Designing an antibody Fv against a DUF3077 domain-containing protein

The target, a DUF3077 domain-containing protein from Pseudomonadaceae: MTGLDSDCKEALRYAIRNCPARTTGQLAAIDYAERAIRHGLNALSPLEQKTLALELGFWLTHYQRIQECSAPGPADVETAQTPALSPTSKID

The starting Fv, numbered sequentially along each chain: VH: EVQLVESGGGLVQPGGSLRLSCATSGFTFSDYEMSWVRQPPGKALEWLGFIDSRYNSYTTEYSASVKGRFSISRDNSQSILYLQMNTLRAEDSATYYCARSGDSGYGMNYWGQGTSVTVSS VL: DIVMTQSPSSLAVSAGEKVTMSCKSSQSLKLKFFGLNHLAWYQQKPGQSPKLLIYWASVRNSGVPDRFTGSGSGTDFTLTINGVQAEDLAVYYCKQFDKAHTFGGGTKLELK

The predicted pose of the binder on its target:
């Protein structure tokens, strides 16, 4: 199941915010992610979807790990050390 | 051209310490995750840990086999990666490689030639 | 910790043959987004440093010949060499990069 549910949209927003946008591929993938958030994955060709996944996969992985560390669990969630997020600056 | 050159290997006694260096050039060092991997003679590769790029605040992760004994650091101004190895054991004898991630942060797509560490009495 | 199991430990083939080798993980390596899997393949030729071949289970690294194909998902992964050449003599390692990193034990490819 690879639809664009709200968790996937948040993962994409996280990736857009944190990707350094250094390469042509990264810039393209950011554009694709923005279109996918607005219009769904059907707005992208299969190649565009592949590019989005491959270029932003690092940030999607990081988002998933943050979510796993932030999930409710034993006593220390609010006081526990969280994994570091990307550098605190936003990439604009 | 991307270059990675490990140094600092040698013979050390059990319980001793050693610091390995990986001098880098040909890329913006702070933009990339850097890893250490070792290989005992005739055996499989073993990942030891990494230190992330500036995009994730240079956080570190370690394999269970070395956590608490080894630490990874980086000098971004000199473009040098370090591996501090403490409380060395005979099973730490290996060739030690440094490696740089690819542009999208996956896989170790540039590797040094390795430096040899021998732990023996 | 995620255990990576490679098989066979070694195999010998003739040049031009198709080779398939297996890598299995003790836990799913699947990212919940976009069907990506946290699996890479490395080649190490005798006396050389390792070289990245494949990442995200199926994406060839730059400069890797298209005779190398990665496939699989979840816990079961395969590296295929379609038309083995003499320069492919090496040990092949899979590596997971989901939680910490773990190499498999390697598959040694020999030419007859």
């Amino acid at each position: 199941m690879t639809g664009l549910d709200s968790d996937c949209k948040e993962a994409l927003r996280y990736a857009i915010r944190n990707c350094p946008a250094r390469t042509t591929g990264q810039l393209a993938a950011i554009d694709y992610a923005e279109r996918a958030i607005r219009h769904g994955l059907n707005a992208l060709s299969p190649l565009e979807q592949k590019t989005l996944a491959l270029e932003l996969g690092f940030w999607l992985t990081h988002y998933q790990r943050i979510q796993e560390c932030s999930a409710p669990g034993p006593a220390d969630v609010e006081t526990a050390q969280t994994p570091a997020l990307s550098p605190t600056s936003k990439i604009d | 051209e991307v270059q990675l050159v490990e140094s600092g290997g040698g013979l050390v006694q059990p319980g001793g310490s050693l610091r390995l260096s990986c001098a880098t050039s040909g890329f913006t060092f702070s933009d990339y995750e850097m890893s250490w991997v070792r290989q005992p003679p005739g055996k499989a590769l073993e990942w030891l840990g990494f230190i992330d790029s500036r995009y994730n605040s240079y956080t570190t992760e370690y394999s269970a086999s070395v956590k608490g004994r080894f630490s990874i650091s980086r000098d971004n101004s000199q473009s040098i990666l370090y591996l501090q190895m403490n409380t060395l054991r005979a099973e730490d004898s290996a060739t030690y490689y440094c490696a740089r991630s690819g542009d999208s942060g996956y896989g170790m797509n540039y590797w040094g030639q390795g430096t040899s560490v021998t732990v023996s009495s | 910790d995620i255990v990576m199991t490679q098989s066979p430990s070694s195999l010998a083939v003739s040049a031009g043959e198709k080779v398939t080798m297996s890598c299995k993980s003790s836990q799913s390596l699947k990212l919940k987004f976009f069907g990506l899997n946290h699996l890479a393949w490395y080649q190490q030729k005798p006396g050389q440093s390792p070289k990245l071949l494949i990442y995200w289970a199926s994406v060839r690294n730059s400069g890797v010949p298209d005779r190398f194909t990665g496939s699989g998902s979840g816990t079961d992964f395969t590296l295929t060499i379609n038309g083995v050449q003499a320069e492919d003599l090496a040990v092949y390692y899979c590596k997971q990069f989901d939680k910490a990193h773990t190499f498999g034990g390697g598959t040694k490819l020999e030419l007859k």

All structures and binding effects described here were predicted by computer, not measured in a laboratory.

Step 1. The sequence containing VL K99R was predicted to bind about as tightly as the starting design, which remained the reference. VL Lys99, in CDR-L3, had formed a salt bridge with target Glu68. In a shifted pose, the arginine lay against target Arg65 instead, a like charge. VL Asp98 lost its backbone hydrogen bond to Arg65 while VH Tyr32 gained a hydrogen bond to target Arg22, so gains and losses may have cancelled.

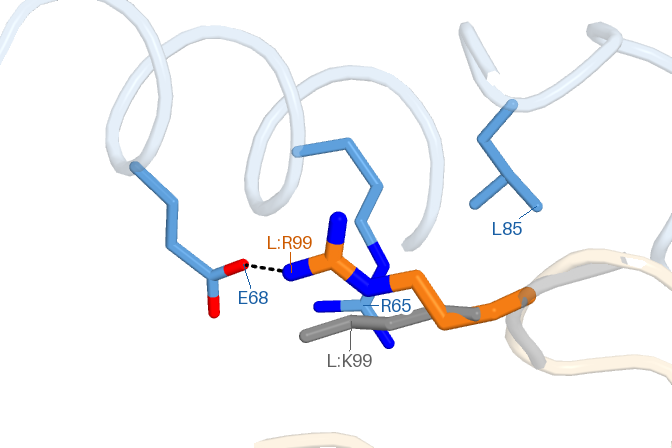
VL K99R near target Arg65 and Glu68, with the old binder laid onto the new pose, the old side chain gray, the new one orange and target residues blue. In every panel, a dashed line is a polar contact in that particular model; only those that persist from model to model count as bonds in the text.

Step 2. The predicted outcome of VL L31I for engagement of the target was a large loss. VL Leu31, in CDR-L1, had rested on target Leu60 and Gln64. Isoleucine branches closer to the backbone and may have fitted the loop poorly, but the variant could not be placed reliably enough to check this.

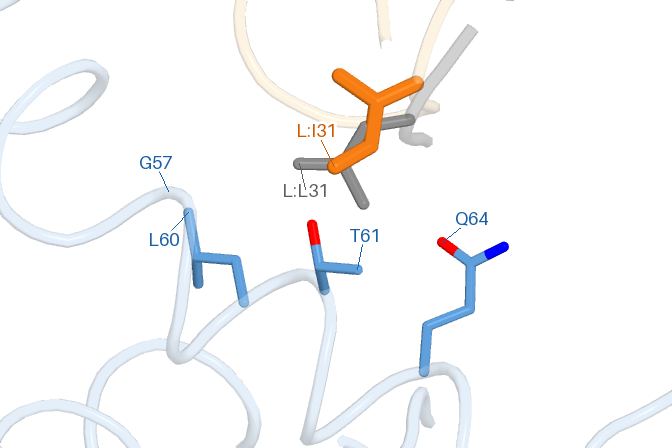
VL L31I with target Gly57, Leu60, Thr61 and Gln64.

Step 3. The VH D52R/VL F33Y form was predicted to grip the target far more tightly and became the reference. VL Tyr33, in CDR-L1, kept the phenylalanine's contacts with target Asp7, Cys8, Ala11, Leu60 and Tyr63 and added a hydrogen bond to Asp7. In CDR-H2, VH Asp52 had only grazed target Phe58, and its replacement sat near the like charge of target Arg65. The pose shifted, bringing VL Leu31 onto target Thr61. The new hydroxyl offered the more obvious explanation, but neither substitution was tested alone.

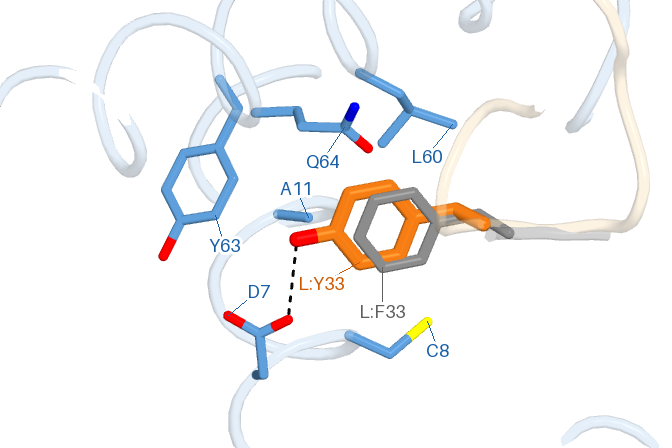
VL F33Y with target Asp7, Cys8, Ala11, Leu60 and Tyr63.

Step 4. Following VH N56L, the binder was expected to bind more tightly, and the substitution was carried forward. VH Asn56, in CDR-H2, had touched target Phe58, whereas leucine also reached Trp59 and His62. A nonpolar side chain probably suited these rings better than an amide, which is costly to bury without hydrogen-bond partners.

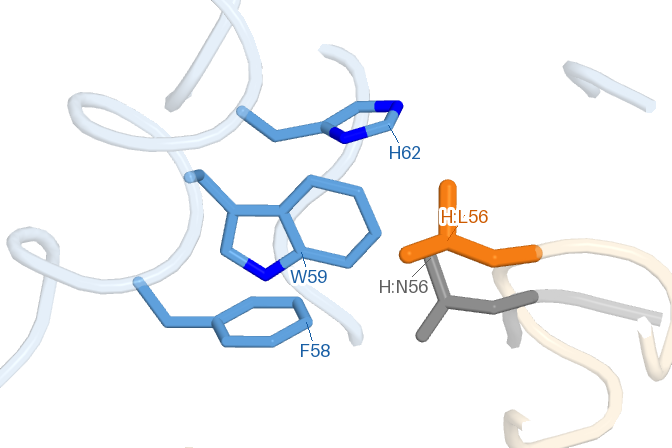
VH N56L with target Phe58, Trp59 and His62.

Step 5. With VL Y33N/F34L in place, the binder appeared in the prediction to fall far short of the reference. VL Asn33 retained only target Cys8. VL Phe34 had covered target Cys8, Leu12, Leu41, Leu52, Ala53 and Leu60, and leucine kept only Leu41, Leu52 and Leu60. The pose moved and other contacts were lost. Removing both rings probably left this largely hydrophobic surface underfilled.

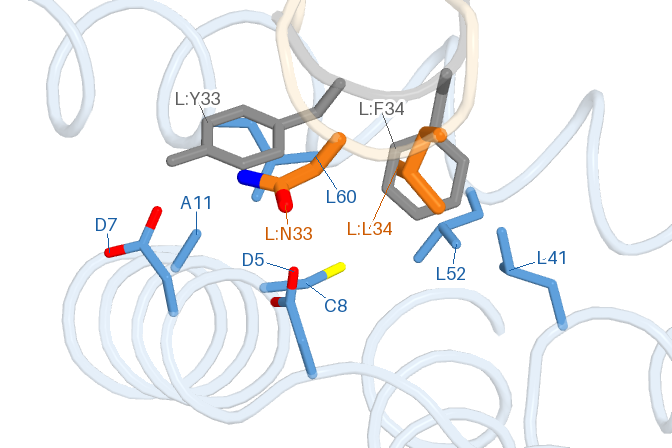
VL Y33N/F34L with target Asp7, Cys8, Ala11, Leu41, Leu52 and Leu60.

Step 6. The sequence containing VH D31E/VL F34L was predicted to bind more loosely. VH Glu31, in CDR-H1, preserved the salt bridge to target Arg22 but not the aspartate's close packing. VL Leu34 missed target Cys8 and Leu12, again suggesting too little reach. The pose also shifted, taking VL Trp56 off target Leu54 and putting VH Arg54 near Arg22. Either substitution could have contributed.

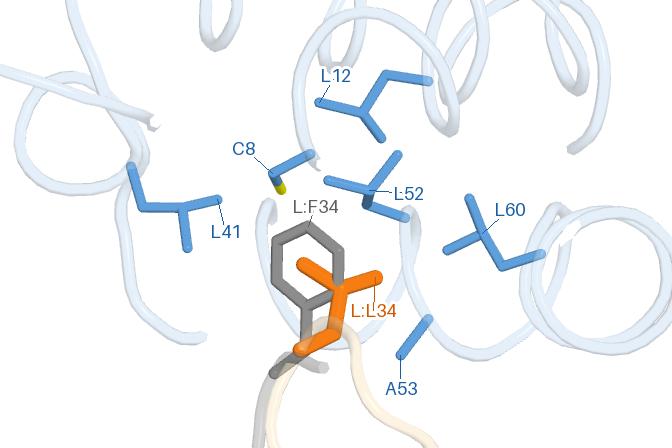
VL F34L with target Cys8, Leu12, Leu41, Leu52, Ala53 and Leu60.

Step 7. For VH Y55H/VL F34E, the computed outcome was a large loss. VH Tyr55, in CDR-H2, had lain against target Pro20 and Trp59 and hydrogen-bonded to Arg22, while VL Phe34 had sat among the target's leucines. No trustworthy pose emerged. A carboxylate in such nonpolar surroundings was a likely liability, although the smaller histidine may also have mattered.

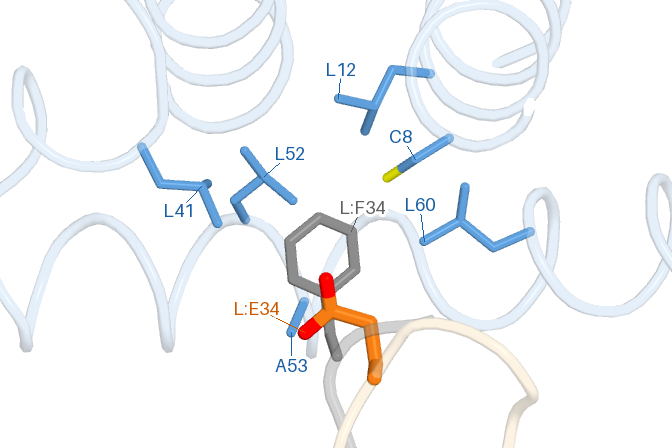
VL F34E laid onto the earlier design's pose, with target Cys8, Leu12, Leu41, Leu52, Ala53 and Leu60.

Step 8. The VH L56M/VL Y33F form gripped the target less tightly in the model. VH Met56 kept the leucine's partners and added target Pro87. VL Phe33 kept the ring contacts but lost the hydrogen bond to target Asp7. This agreed with a useful role for the hydroxyl, though a cost from the more flexible methionine could not be excluded.

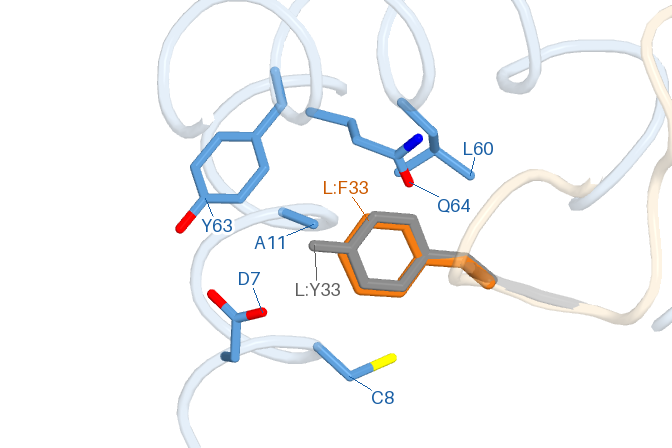
VL Y33F with target Asp7, Cys8, Ala11, Leu60 and Tyr63.

Step 9. Following VH S57G, the binder was expected to bind about as tightly as the reference, which stayed in place. Neither residue at this CDR-H2 position made lasting contact with the target. VH Tyr106 gained packing on target Leu54 and hydrogen bonds to the backbone of Leu54 and Gly57, without evident benefit.

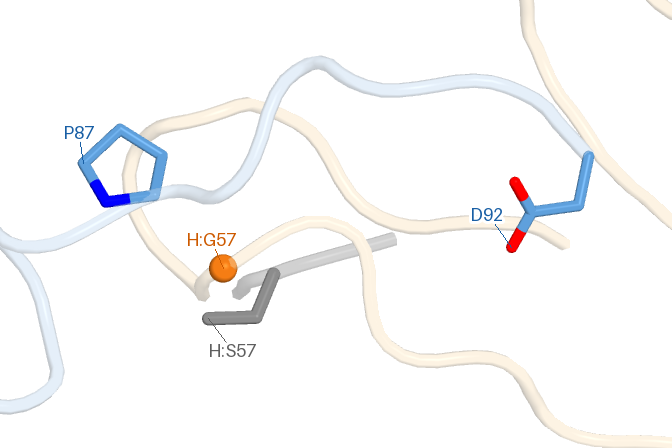
VH S57G with target Pro87 and Asp92.

Step 10. With VH L56I/G105H in place, the binder appeared to match the reference in predicted binding, and the pair was not kept. VH Ile56 met target Phe58, Trp59 and His62 just as leucine had, suggesting that either shape could serve. VH His105, in CDR-H3, only brushed Phe58, as glycine had. Extra packing by VH Ser104 and Tyr106 brought no clear gain.

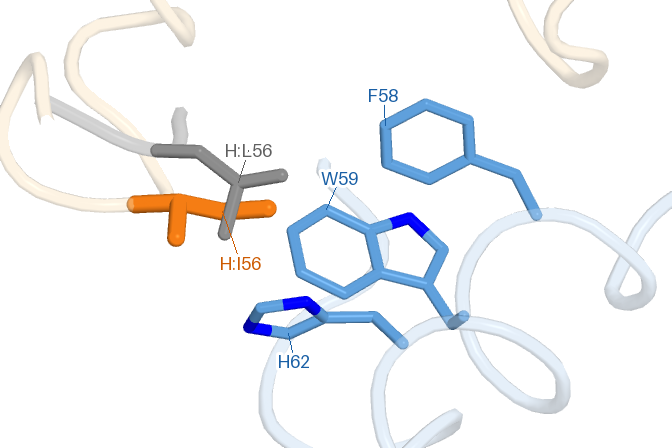
VH L56I with target Phe58, Trp59 and His62.

Step 11. The sequence containing VL Y33L was predicted to bind far more loosely. Leucine kept target Cys8 and Leu60 but lost Ala11, Tyr63 and Asp7, including the hydrogen bond. As the pose shifted, VL Phe34 also left target Cys8 and Leu12. Hydrophobicity alone thus seemed insufficient, and the tyrosine ring may have helped to seat its neighbor.

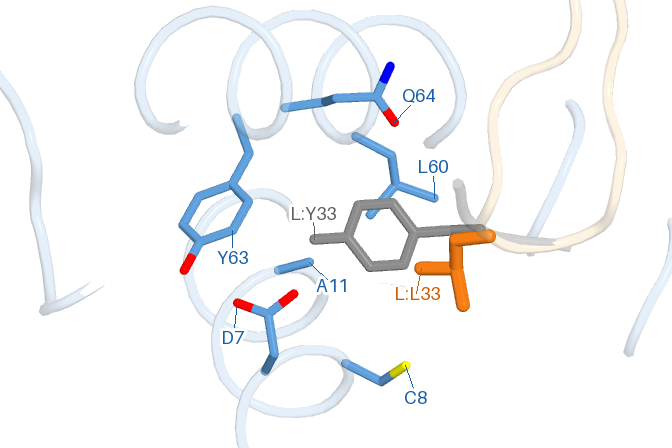
VL Y33L with target Asp7, Cys8, Ala11, Leu60 and Tyr63.

Step 12. The modelled outcome of VL F97Y was essentially no change, and the reference stood. Both residues at this CDR-L3 position made a backbone hydrogen bond to target Arg65, and the added hydroxyl found no target partner. Elsewhere, VH Tyr106 settled against target Phe58.

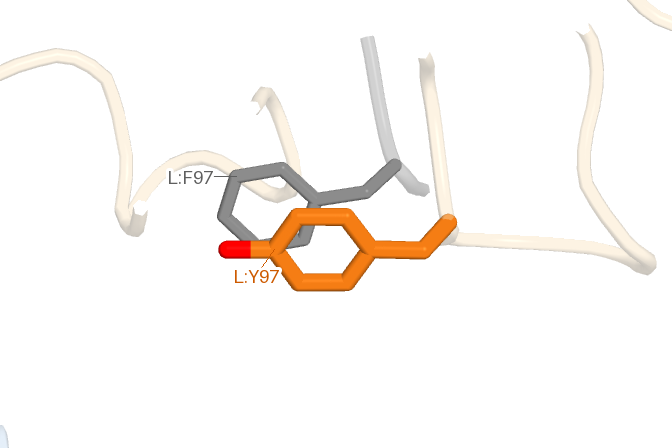
VL F97Y, with no target residue close enough to be drawn.

Step 13. The VL Y33Q form was predicted to grip the target far less tightly. Glutamine hydrogen-bonded to target Asp5 instead of Asp7 and kept only Cys8 among the tyrosine's packing partners. The pose shifted, and VH Asp31, VH Ser104 and VL Leu31 each lost a contact. A polar group apparently could not substitute for the broad face of a ring.

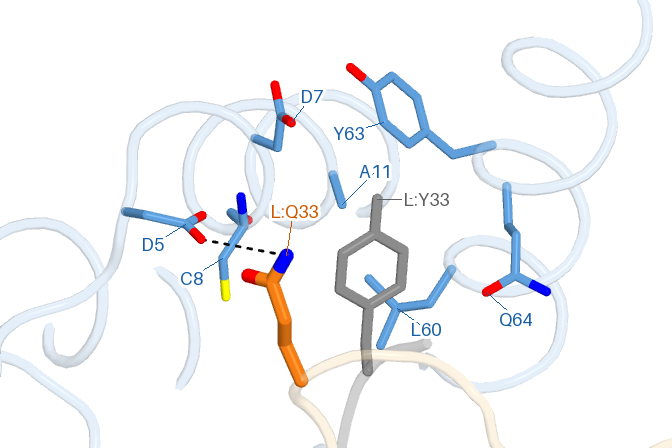
VL Y33Q with target Asp5, Asp7, Cys8, Ala11, Leu60 and Tyr63.

Step 14. Following VH G105H alone, the binder was expected to bind much like the reference, which was retained. Histidine again only skimmed target Phe58. A new salt bridge from VH Asp103 to target Arg22 and more CDR-H3 packing made no clear difference. Together with step 10, this suggested that VH L56I was also roughly neutral.

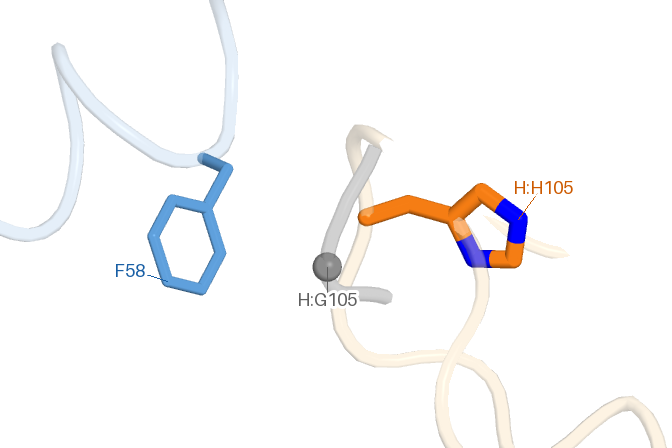
VH G105H with target Phe58.

Step 15. With VH Y106V in place, the binder appeared in the prediction to outbind the reference, and it took over that role. VH Tyr106, in CDR-H3, had made only glancing contact with target Leu54. Valine sat against target Phe58, while VH Ser104 lost its hydrogen bond to target Glu55. A compact nonpolar side chain may have fitted better, but contacts alone did not explain the gain, since tyrosine had reached Phe58 in other variants without benefit.

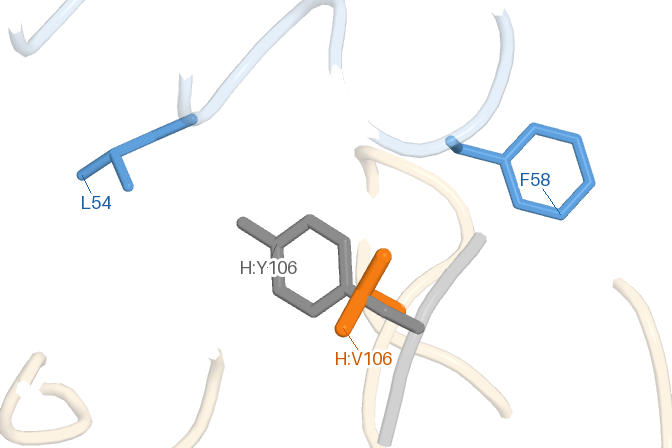
VH Y106V with target Leu54 and Phe58.

Step 16. The sequence containing VH D31N was predicted to bind with about the same tightness and was not adopted. VH Asn31 still lay against target Arg22 but could not form the aspartate's salt bridge. That charge pair seemed dispensable, perhaps because water competed for it.

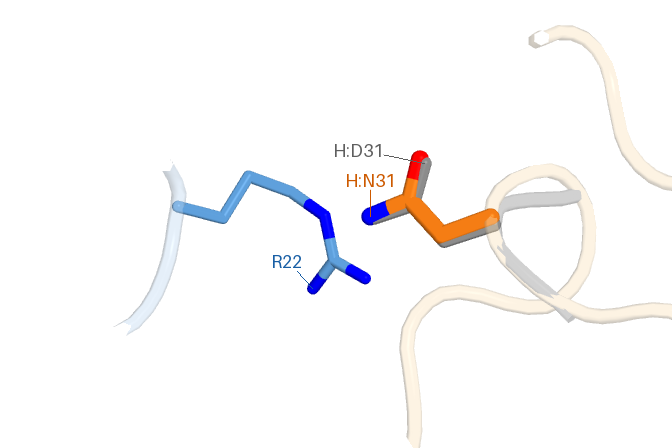
VH D31N with target Arg22.

The best design came from step 15 and carried VH D52R/N56L/Y106V and VL F33Y. It had a confidently modelled interface and was predicted to bind far more tightly than the starting Fv.

Its sequence: VH: EVQLVESGGGLVQPGGSLRLSCATSGFTFSDYEMSWVRQPPGKALEWLGFIRSRYLSYTTEYSASVKGRFSISRDNSQSILYLQMNTLRAEDSATYYCARSGDSGVGMNYWGQGTSVTVSS VL: DIVMTQSPSSLAVSAGEKVTMSCKSSQSLKLKYFGLNHLAWYQQKPGQSPKLLIYWASVRNSGVPDRFTGSGSGTDFTLTINGVQAEDLAVYYCKQFDKAHTFGGGTKLELK

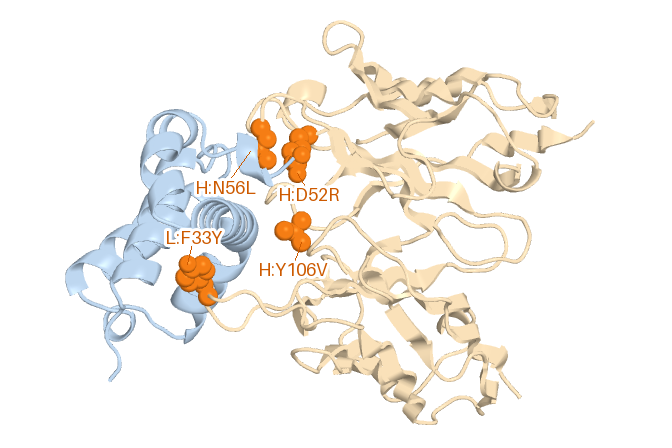
The final complex, with the target pale blue, the binder pale orange and side chains that differ from the start as orange spheres.

The predictions favored an interface anchored by CDR-L1 on the target's helices. VL position 33 did best as tyrosine, with its ring against target Cys8, Ala11, Leu60 and Tyr63 and a hydrogen bond to Asp7. VL Phe34 filled the adjoining leucine-rich patch, and VL Leu31 covered target Leu60, Thr61 and Gln64. Around target Phe58, the predictions favored aliphatic side chains: leucine or isoleucine at VH 56 and valine at VH 106. VH Arg52 belonged to the best design, but its own contribution was unresolved.

The changes to avoid were isoleucine at VL 31 and nonaromatic residues at VL 33. Leucine and glutamate at VL 34 also looked unfavorable, though both were tested only alongside other substitutions. The substitutions tried at VH 57 and 105 and VL 97 and 99, and removal of the charge at VH 31, made little predicted difference.